Engineer: How does a small binder cover a helical surface where methionines, leucines and aromatic rings lie beside charged side chains? It has to bury the greasy groups without stranding the polar ones. Our target is the chaperonin-like RbcX protein from Mesangiospermae, and we start from a 64-residue minibinder.

Target sequence: NEKCFLFMMMQQLMNYFTYKAVRTVLTQLYEMNPPSYRWLYNFVAVNKPTDGKLFLRALGKERQELAERVMITRLSLYGKWIKKCDHAKMYEKISNENLELMRERLMETVIWPTDDTNTEKIG

Starting binder: MKEKALKILDKAEEYVKRQGNKKLEYYIRRLKRIVEKPSEKRKIFVYILAMGFADSILDLGKNQ

Backbone model:
Amino acid sequence: NEKCFLFMMMQQLMNYFTYKAVRTVLTQLYEMNPPSYRWLYNFVAVNKPTDGKLFLRALGKERQELAERVMITRLSLYGKWIKKCDHAKMYEKISNENLELMRERLMETVIWPTDDTNTEKIG
Amino acid sequence: MKEKALKILDKAEEYVKRQGNKKLEYYIRRLKRIVEKPSEKRKIFVYILAMGFADSILDLGKNQ
Repeated sequence: NEKCFLFMMMQQLMNYFTYKAVRTVLTQLYEMNPPSYRWLYNFVAVNKPTDGKLFLRALGKERQELAERVMITRLSLYGKWIKKCDHAKMYEKISNENLELMRERLMETVIWPTDDTNTEKIG
Repeated sequence: MKEKALKILDKAEEYVKRQGNKKLEYYIRRLKRIVEKPSEKRKIFVYILAMGFADSILDLGKNQ
């Protein structure tokens, strides 16, 4: 019961980082590639990223390069956020070890129970 | 990490109470109970998850 609750909360966090990544990519495109900005903006209006996995699957079918950009961006945002969660002491000695362990456990939880052979990070 | 997670959860709880969102208030309260006595194997994961959830609420509210 507690494990089910934690799994649900983890899904919400993954969806949050996907949402943030889409916002980040839109901001980048607005400056650098207005036609792609307009396309992605309209795509998001029709395909809400409430379920990040389903959103990225749909985006990948239409614009693989944008889907890959969102996937890379959400990992980058997560990495920066994890770094901020570590305090100076943990950052000094243990931050890399804790970060690696947290990423490993987070990935294990995300892909539970399907395992590694499906290569999907999303559960 | 526990202290920081509980502090952020308290802040998010205060925000959610003002917004009247009973569902999010329930989720935050449940997370606080888990953070107070987490399993040893999942301790760091629970702290990160709790801080992430609380941060997402505060960020999306943009009232901070």

Analyst: All the structures and binding outcomes we discuss are computed, with none measured. Each round changes the best binder so far, the incumbent, and is judged against it.

Engineer: The first round is p.Arg30Ala/p.Leu31Phe/p.Asp55Leu/p.Ser56Gly. What do the original residues do?

Analyst: On binder helix 2, Arg30 hydrogen-bonds to the backbone of target Asn1 and touches Phe5, while Leu31 meets target Phe5 and Met9. On helix 3, Asp55 hydrogen-bonds to target Trp81 and Ser56 rests against target Tyr16. The variant ranks lower and cannot be placed reliably. Losing hydrogen bonds may contribute, but no single change can be blamed.

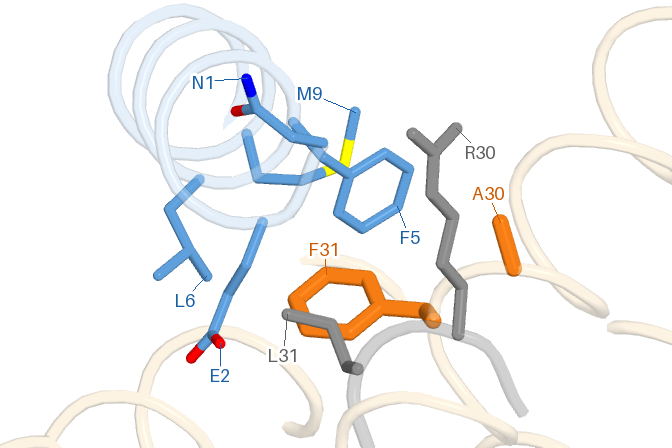
Changes p.Leu31Phe/p.Arg30Ala near target Asn1, Phe5 and Met9, with old side chains gray, new ones orange and target residues blue. Here and below, any dashes link polar atoms that lie close in one sampled model; the text follows the consensus of the predictions, so the two can differ.

Engineer: What about p.Ile48Tyr, on helix 3?

Analyst: Ile48 lies against target Trp81, Ile82 and Cys85. The change is a predicted gain and gives a new incumbent. Tyrosine keeps the same neighbors, so its broad ring may simply fill this patch better.

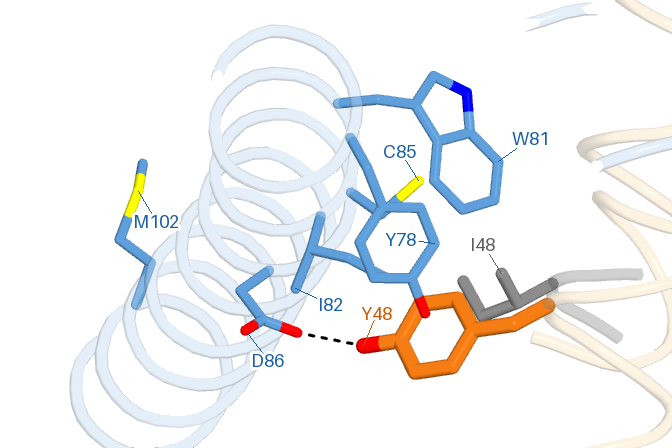
Change p.Ile48Tyr beside target Trp81, Ile82 and Cys85.

Engineer: Farther along that helix, how does p.Asp59Thr fare?

Analyst: Asp59 touches and hydrogen-bonds to target Tyr16, and forms a salt bridge with target Lys20. Threonine ranks lower, so aspartate stays. No dependable pose emerges, but a neutral side chain cannot keep the salt bridge, and threonine's branching suits helices poorly. Either could matter.

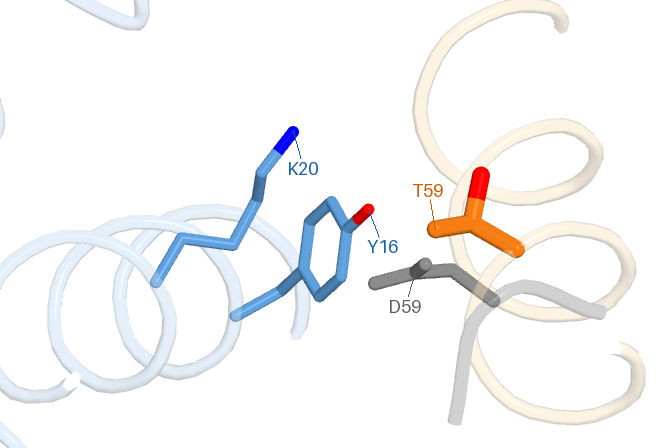
Change p.Asp59Thr with target Tyr16 and Lys20.

Engineer: And p.Ser56Ala, one turn back?

Analyst: Ser56 sits against target Tyr16. By the model, the alanine variant is less likely to bind, and it is dropped. Alanine still touches that ring, so the contacts do not explain the loss.

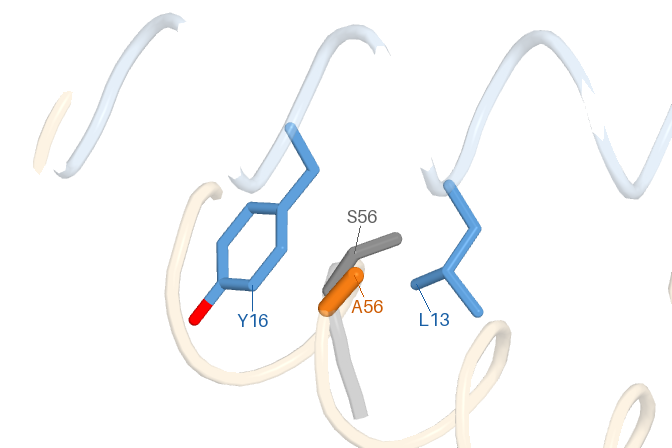
Change p.Ser56Ala near target Leu13 and Tyr16.

Engineer: What happens with p.Tyr27Asn/p.Tyr48Phe?

Analyst: Tyr27, on helix 2, covers target Phe5, Met8 and Met9, and Tyr48 meets target Trp81, Ile82 and Cys85. The ranking is about level, so the incumbent stands. Asn27 keeps target Phe5 and Met9, Phe48 trades target Cys85 for Asp86, and binder Leu31 loses target Met9. Neither the ring at 27 nor the hydroxyl at 48 seems essential, though opposing effects could cancel.

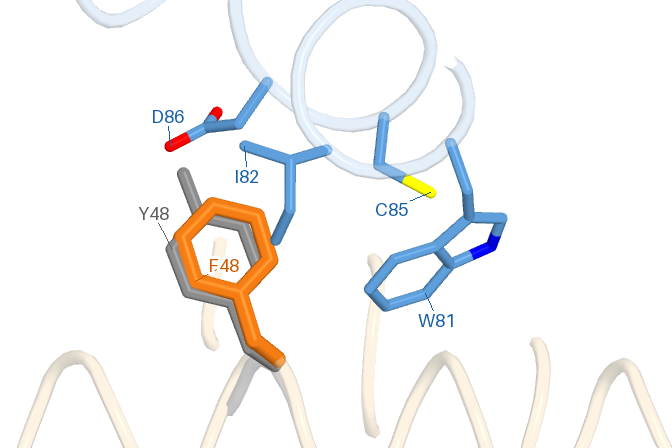
Change p.Tyr48Phe among target Trp81, Ile82, Cys85 and Asp86.

Engineer: Next is p.Ile44Met/p.Gly52Glu, both on helix 3.

Analyst: Ile44 has no consistent partner, and Gly52 only grazes target Leu13 and Trp81. The pair ranks higher and is carried forward. Met44 reaches target Ala88, Lys89 and Glu92. Glu52 lies along target Leu13 and Trp81 and forms a salt bridge with Lys20, plausibly suiting this spot because its stem is nonpolar and its tip charged. Among other shifts, binder Lys43 pairs with target Glu92, while binder Asp55 loses its hydrogen bond. This round cannot divide the credit.

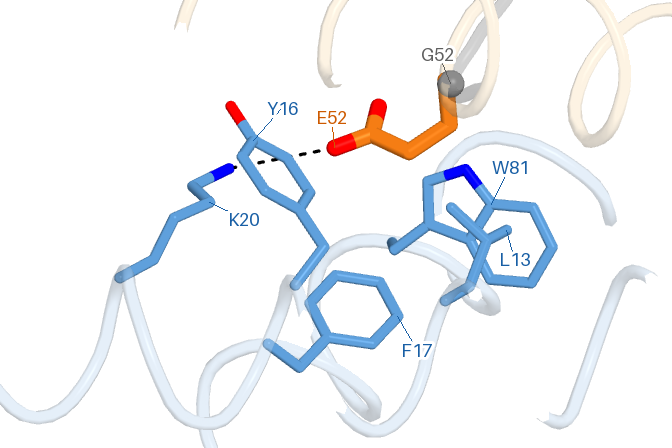
Change p.Gly52Glu near target Leu13, Lys20 and Trp81, with the old binder overlaid on the new pose.

Engineer: How about p.Phe45Glu/p.Phe53Ile?

Analyst: On helix 3, Phe45 contacts target Met10 and Trp81, and Phe53 contacts target Met9. The predicted loss is large, with no trustworthy pose, and neither change is kept. Burying a carboxylate against nonpolar groups is a likely cost, although that change is not isolated.

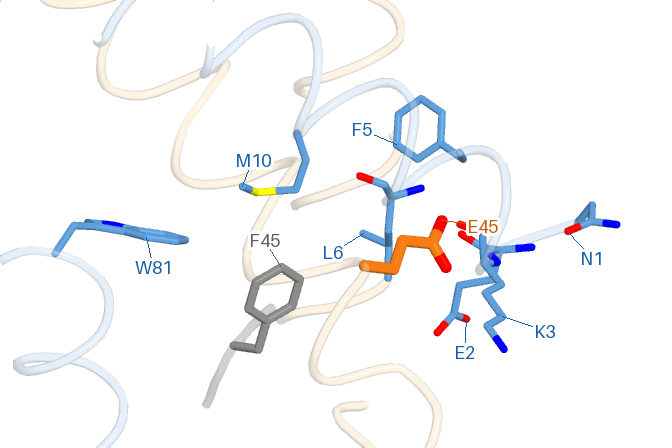
Change p.Phe45Glu near target Leu6, Met10 and Trp81, with the variant overlaid on the earlier pose.

Engineer: Back on helix 2, what does p.Leu24Gln do?

Analyst: Leu24 makes no lasting contact with the target. The variant ranks higher and becomes the incumbent. Glutamine finds no steady partner either, and binder Leu60 loses touch with target Tyr16, so the contacts leave this gain unexplained.

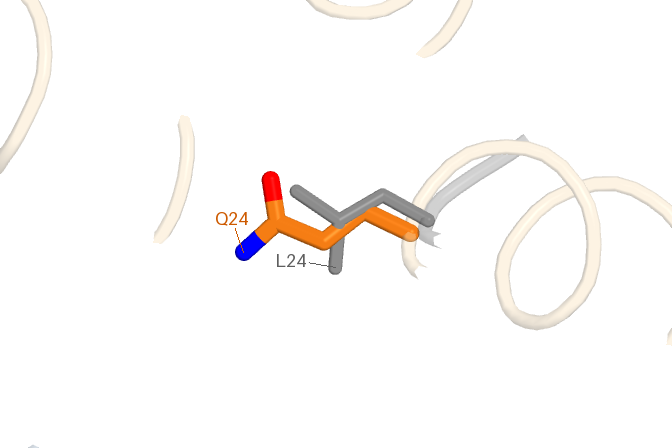
Change p.Leu24Gln, with no target residue near enough to draw.

Engineer: Then p.Leu60Tyr, toward the end of helix 3?

Analyst: Leu60 leans on target Tyr19. The prediction is essentially unchanged, and leucine stays. Tyrosine meets the same residue, suggesting that a ring adds little here.

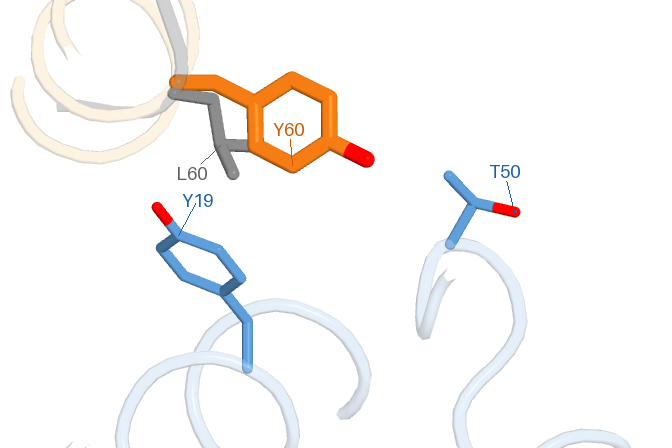
Change p.Leu60Tyr with target Tyr19 and Thr50.

Engineer: What comes of p.Tyr27Asn/p.Phe53Ile/p.Asp55Glu/p.Leu60Tyr?

Analyst: Beforehand, Tyr27 covers target Phe5, Met8 and Met9, Phe53 meets target Met9, Asp55 skims target Tyr16, and Leu60 touches target Tyr19. Together the changes bring a predicted gain, and all enter the incumbent. Asn27 gives up target Met8, Ile53 spans target Met9, Gln12 and Leu13, Glu55 remains marginal, and Tyr60 meets target Tyr16 and Tyr19. Binder Gln24 now hydrogen-bonds to target Gln12. Smaller residues at 27 and 53 may let the helices settle more snugly, but the gain belongs to the whole set.

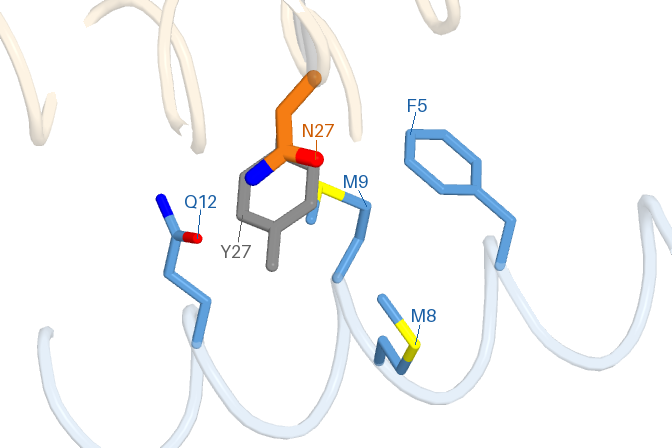
Change p.Tyr27Asn beside target Phe5, Met8, Met9 and Gln12.

Engineer: And p.Glu52Gly, which restores the starting residue?

Analyst: Glu52 contacts target Leu13, Tyr16 and Trp81 and pairs with Lys20. Glycine ranks far lower, so glutamate is retained. Gly52 merely brushes target Leu13 and Trp81. Farther off, binder Lys43 loses its salt bridge and binder Met44 loses target Lys89 and Glu92. This single change shows that Glu52 matters to the prediction, perhaps because it also holds the rest of helix 3 in place.

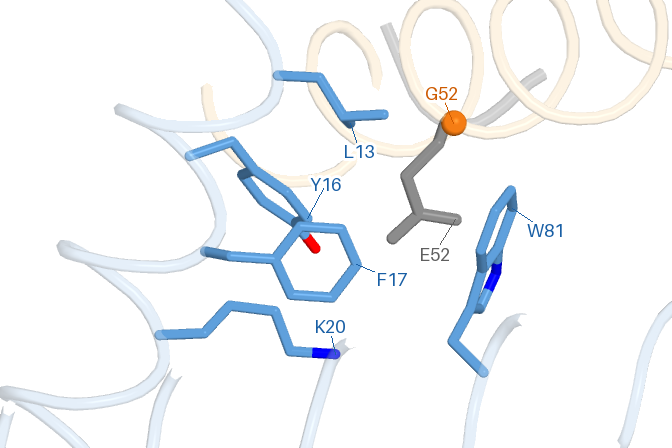
Change p.Glu52Gly among target Leu13, Tyr16, Lys20 and Trp81.

Engineer: What about p.Glu40Thr/p.Tyr60Ala, at opposite ends of helix 3?

Analyst: Glu40 sits near the like charge of target Glu92, while Tyr60 lies against target Tyr16 and Tyr19. The result is a predicted loss, and the incumbent holds. Thr40 hardly reaches target Glu2, Ala60 has no stable contact, and binder Lys43 parts from target Glu92. Lost packing may outweigh any relief from repulsion, though either change could be responsible.

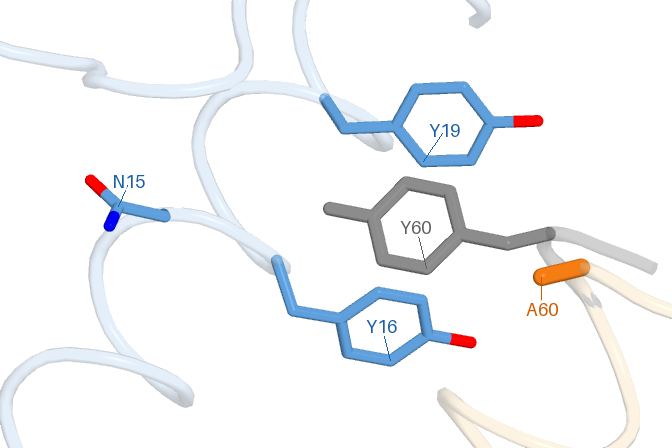
Change p.Tyr60Ala near target Asn15, Tyr16 and Tyr19.

Engineer: How does p.Leu31Met/p.Glu52Met/p.Ile53Leu/p.Tyr60Leu compare?

Analyst: Leu31 touches target Phe5 and Met9, and Glu52 target Leu13, Tyr16, Trp81 and Lys20. Ile53 meets target Met9, Gln12 and Leu13, and Tyr60 target Tyr16 and Tyr19. This variant is much less likely to bind, by the model, and is set aside. In a shifted pose, Met31 trades target Met9 for Leu6, Leu53 loses target Leu13, and Leu60 keeps both tyrosines. Met52 finds target Leu13, Tyr78, Trp81 and Ile82, while binder Asp59 pairs with target Lys20. Binder Lys43 and Met44 both lose target Glu92. The resemblance to the glycine variant suggests that nonpolar bulk at 52 cannot replace charge, but the other changes cloud that inference.

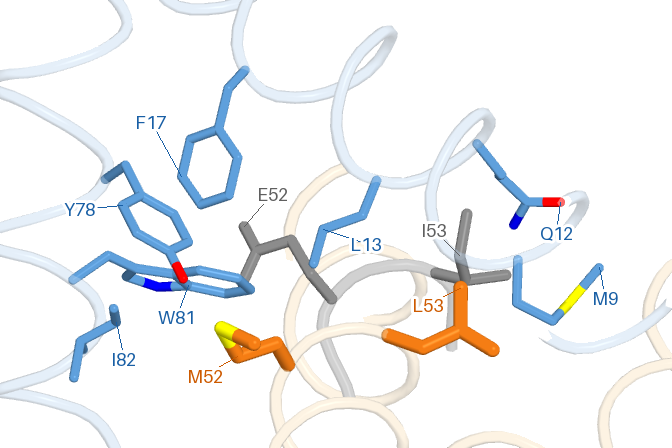
Changes p.Glu52Met/p.Ile53Leu near target Met9, Gln12, Leu13, Tyr78 and Trp81.

Engineer: And p.Tyr60Val alone?

Analyst: Tyr60 rests on target Tyr16 and Tyr19. Valine ranks about the same, leaving tyrosine in place. It reaches both rings too, so a modest nonpolar side chain appears sufficient, consistent with leucine's earlier showing.

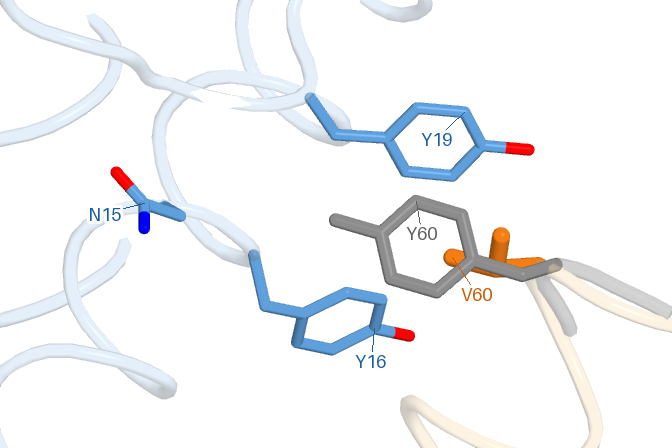
Change p.Tyr60Val beside target Asn15, Tyr16 and Tyr19.

Engineer: What follows from p.Phe45Ile/p.Ser56Met?

Analyst: Phe45 lies against target Met10 and Trp81, and Ser56 against target Tyr16. A large predicted loss rules the pair out. Ile45 has no steady contact, Met56 reaches target Gln12, Leu13 and Tyr16, and the binder shifts, gaining some contacts while its Lys43 and Met44 again lose target Glu92. The missing ring, crowding at 56, or both could unseat the helix.

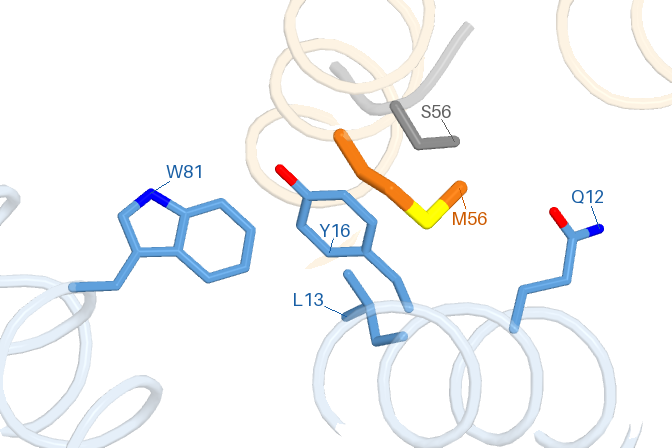
Change p.Ser56Met with target Gln12, Leu13, Tyr16 and Trp81.

Engineer: And p.Arg30Met/p.Met44Ile/p.Leu49Pro/p.Glu52Gln?

Analyst: Arg30 engages target Asn1 and Phe5, and Met44 target Ala88, Lys89 and Glu92. Leu49, within helix 3, covers target Met9 and Met10, while Glu52 meets target Leu13, Tyr16 and Trp81 and pairs with Lys20. The variant ranks far lower and is discarded, its placement uncertain. Proline probably disrupts the helix and glutamine cannot form the salt bridge, but their effects are not separated from the rest.

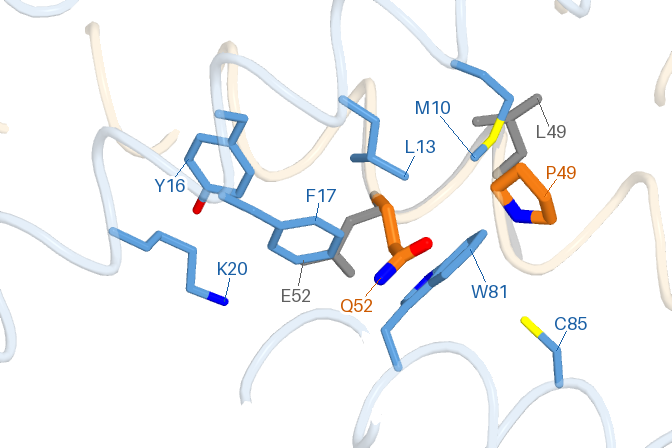
Changes p.Glu52Gln/p.Leu49Pro near target Met10, Leu13, Lys20 and Trp81, with the variant overlaid on the earlier pose.

Engineer: Which design is best overall?

Analyst: The incumbent from round ten, carrying p.Leu24Gln/p.Tyr27Asn/p.Ile44Met/p.Ile48Tyr/p.Gly52Glu/p.Phe53Ile/p.Asp55Glu/p.Leu60Tyr. It ranks far higher than the start, and its interface is predicted with confidence.

Final binder: MKEKALKILDKAEEYVKRQGNKKQEYNIRRLKRIVEKPSEKRKMFVYYLAMEIAESILDYGKNQ

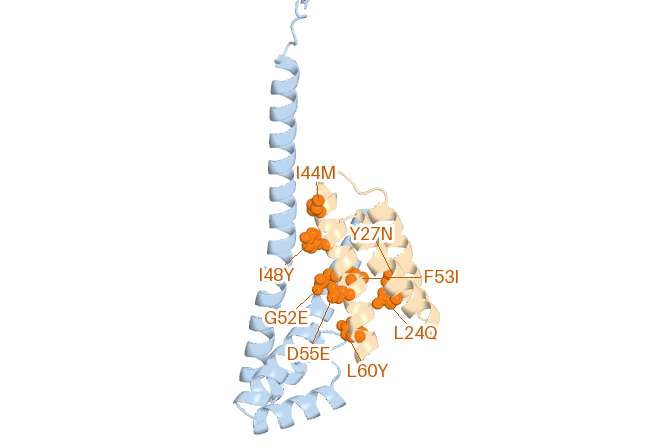
The final complex, with the target pale blue, the binder pale orange and side chains that differ from the start as orange spheres.

Engineer: So what does this target want from a binder?

Analyst: The predictions favor an intact helix 3 that combines packing with well-placed acids. Single changes support glutamate at 52, reaching past target Leu13 and Trp81 to Lys20, and tyrosine at 48 against target Trp81, where phenylalanine may also serve. They also support serine at 56 and aspartate at 59 beside target Tyr16, with that aspartate finally pairing with target Arg23. Glutamine is favored at 24, though its gain precedes its hydrogen bond.

With less certainty, the predictions favor binder Phe45, Leu49 and Ile53 over the nonpolar patch around target Met9 and Met10, and binder Lys43 and Met44 by target Glu92. Binder positions 27, 30, 31 and 34 cover target Phe5, while 60 accepts leucine, valine or tyrosine. Avoid stripping the acids from 52 and 59 or putting alanine at 56. Combined changes also argue against charge or a missing ring at 45, proline at 49, bulk at 56 and alanine at 60.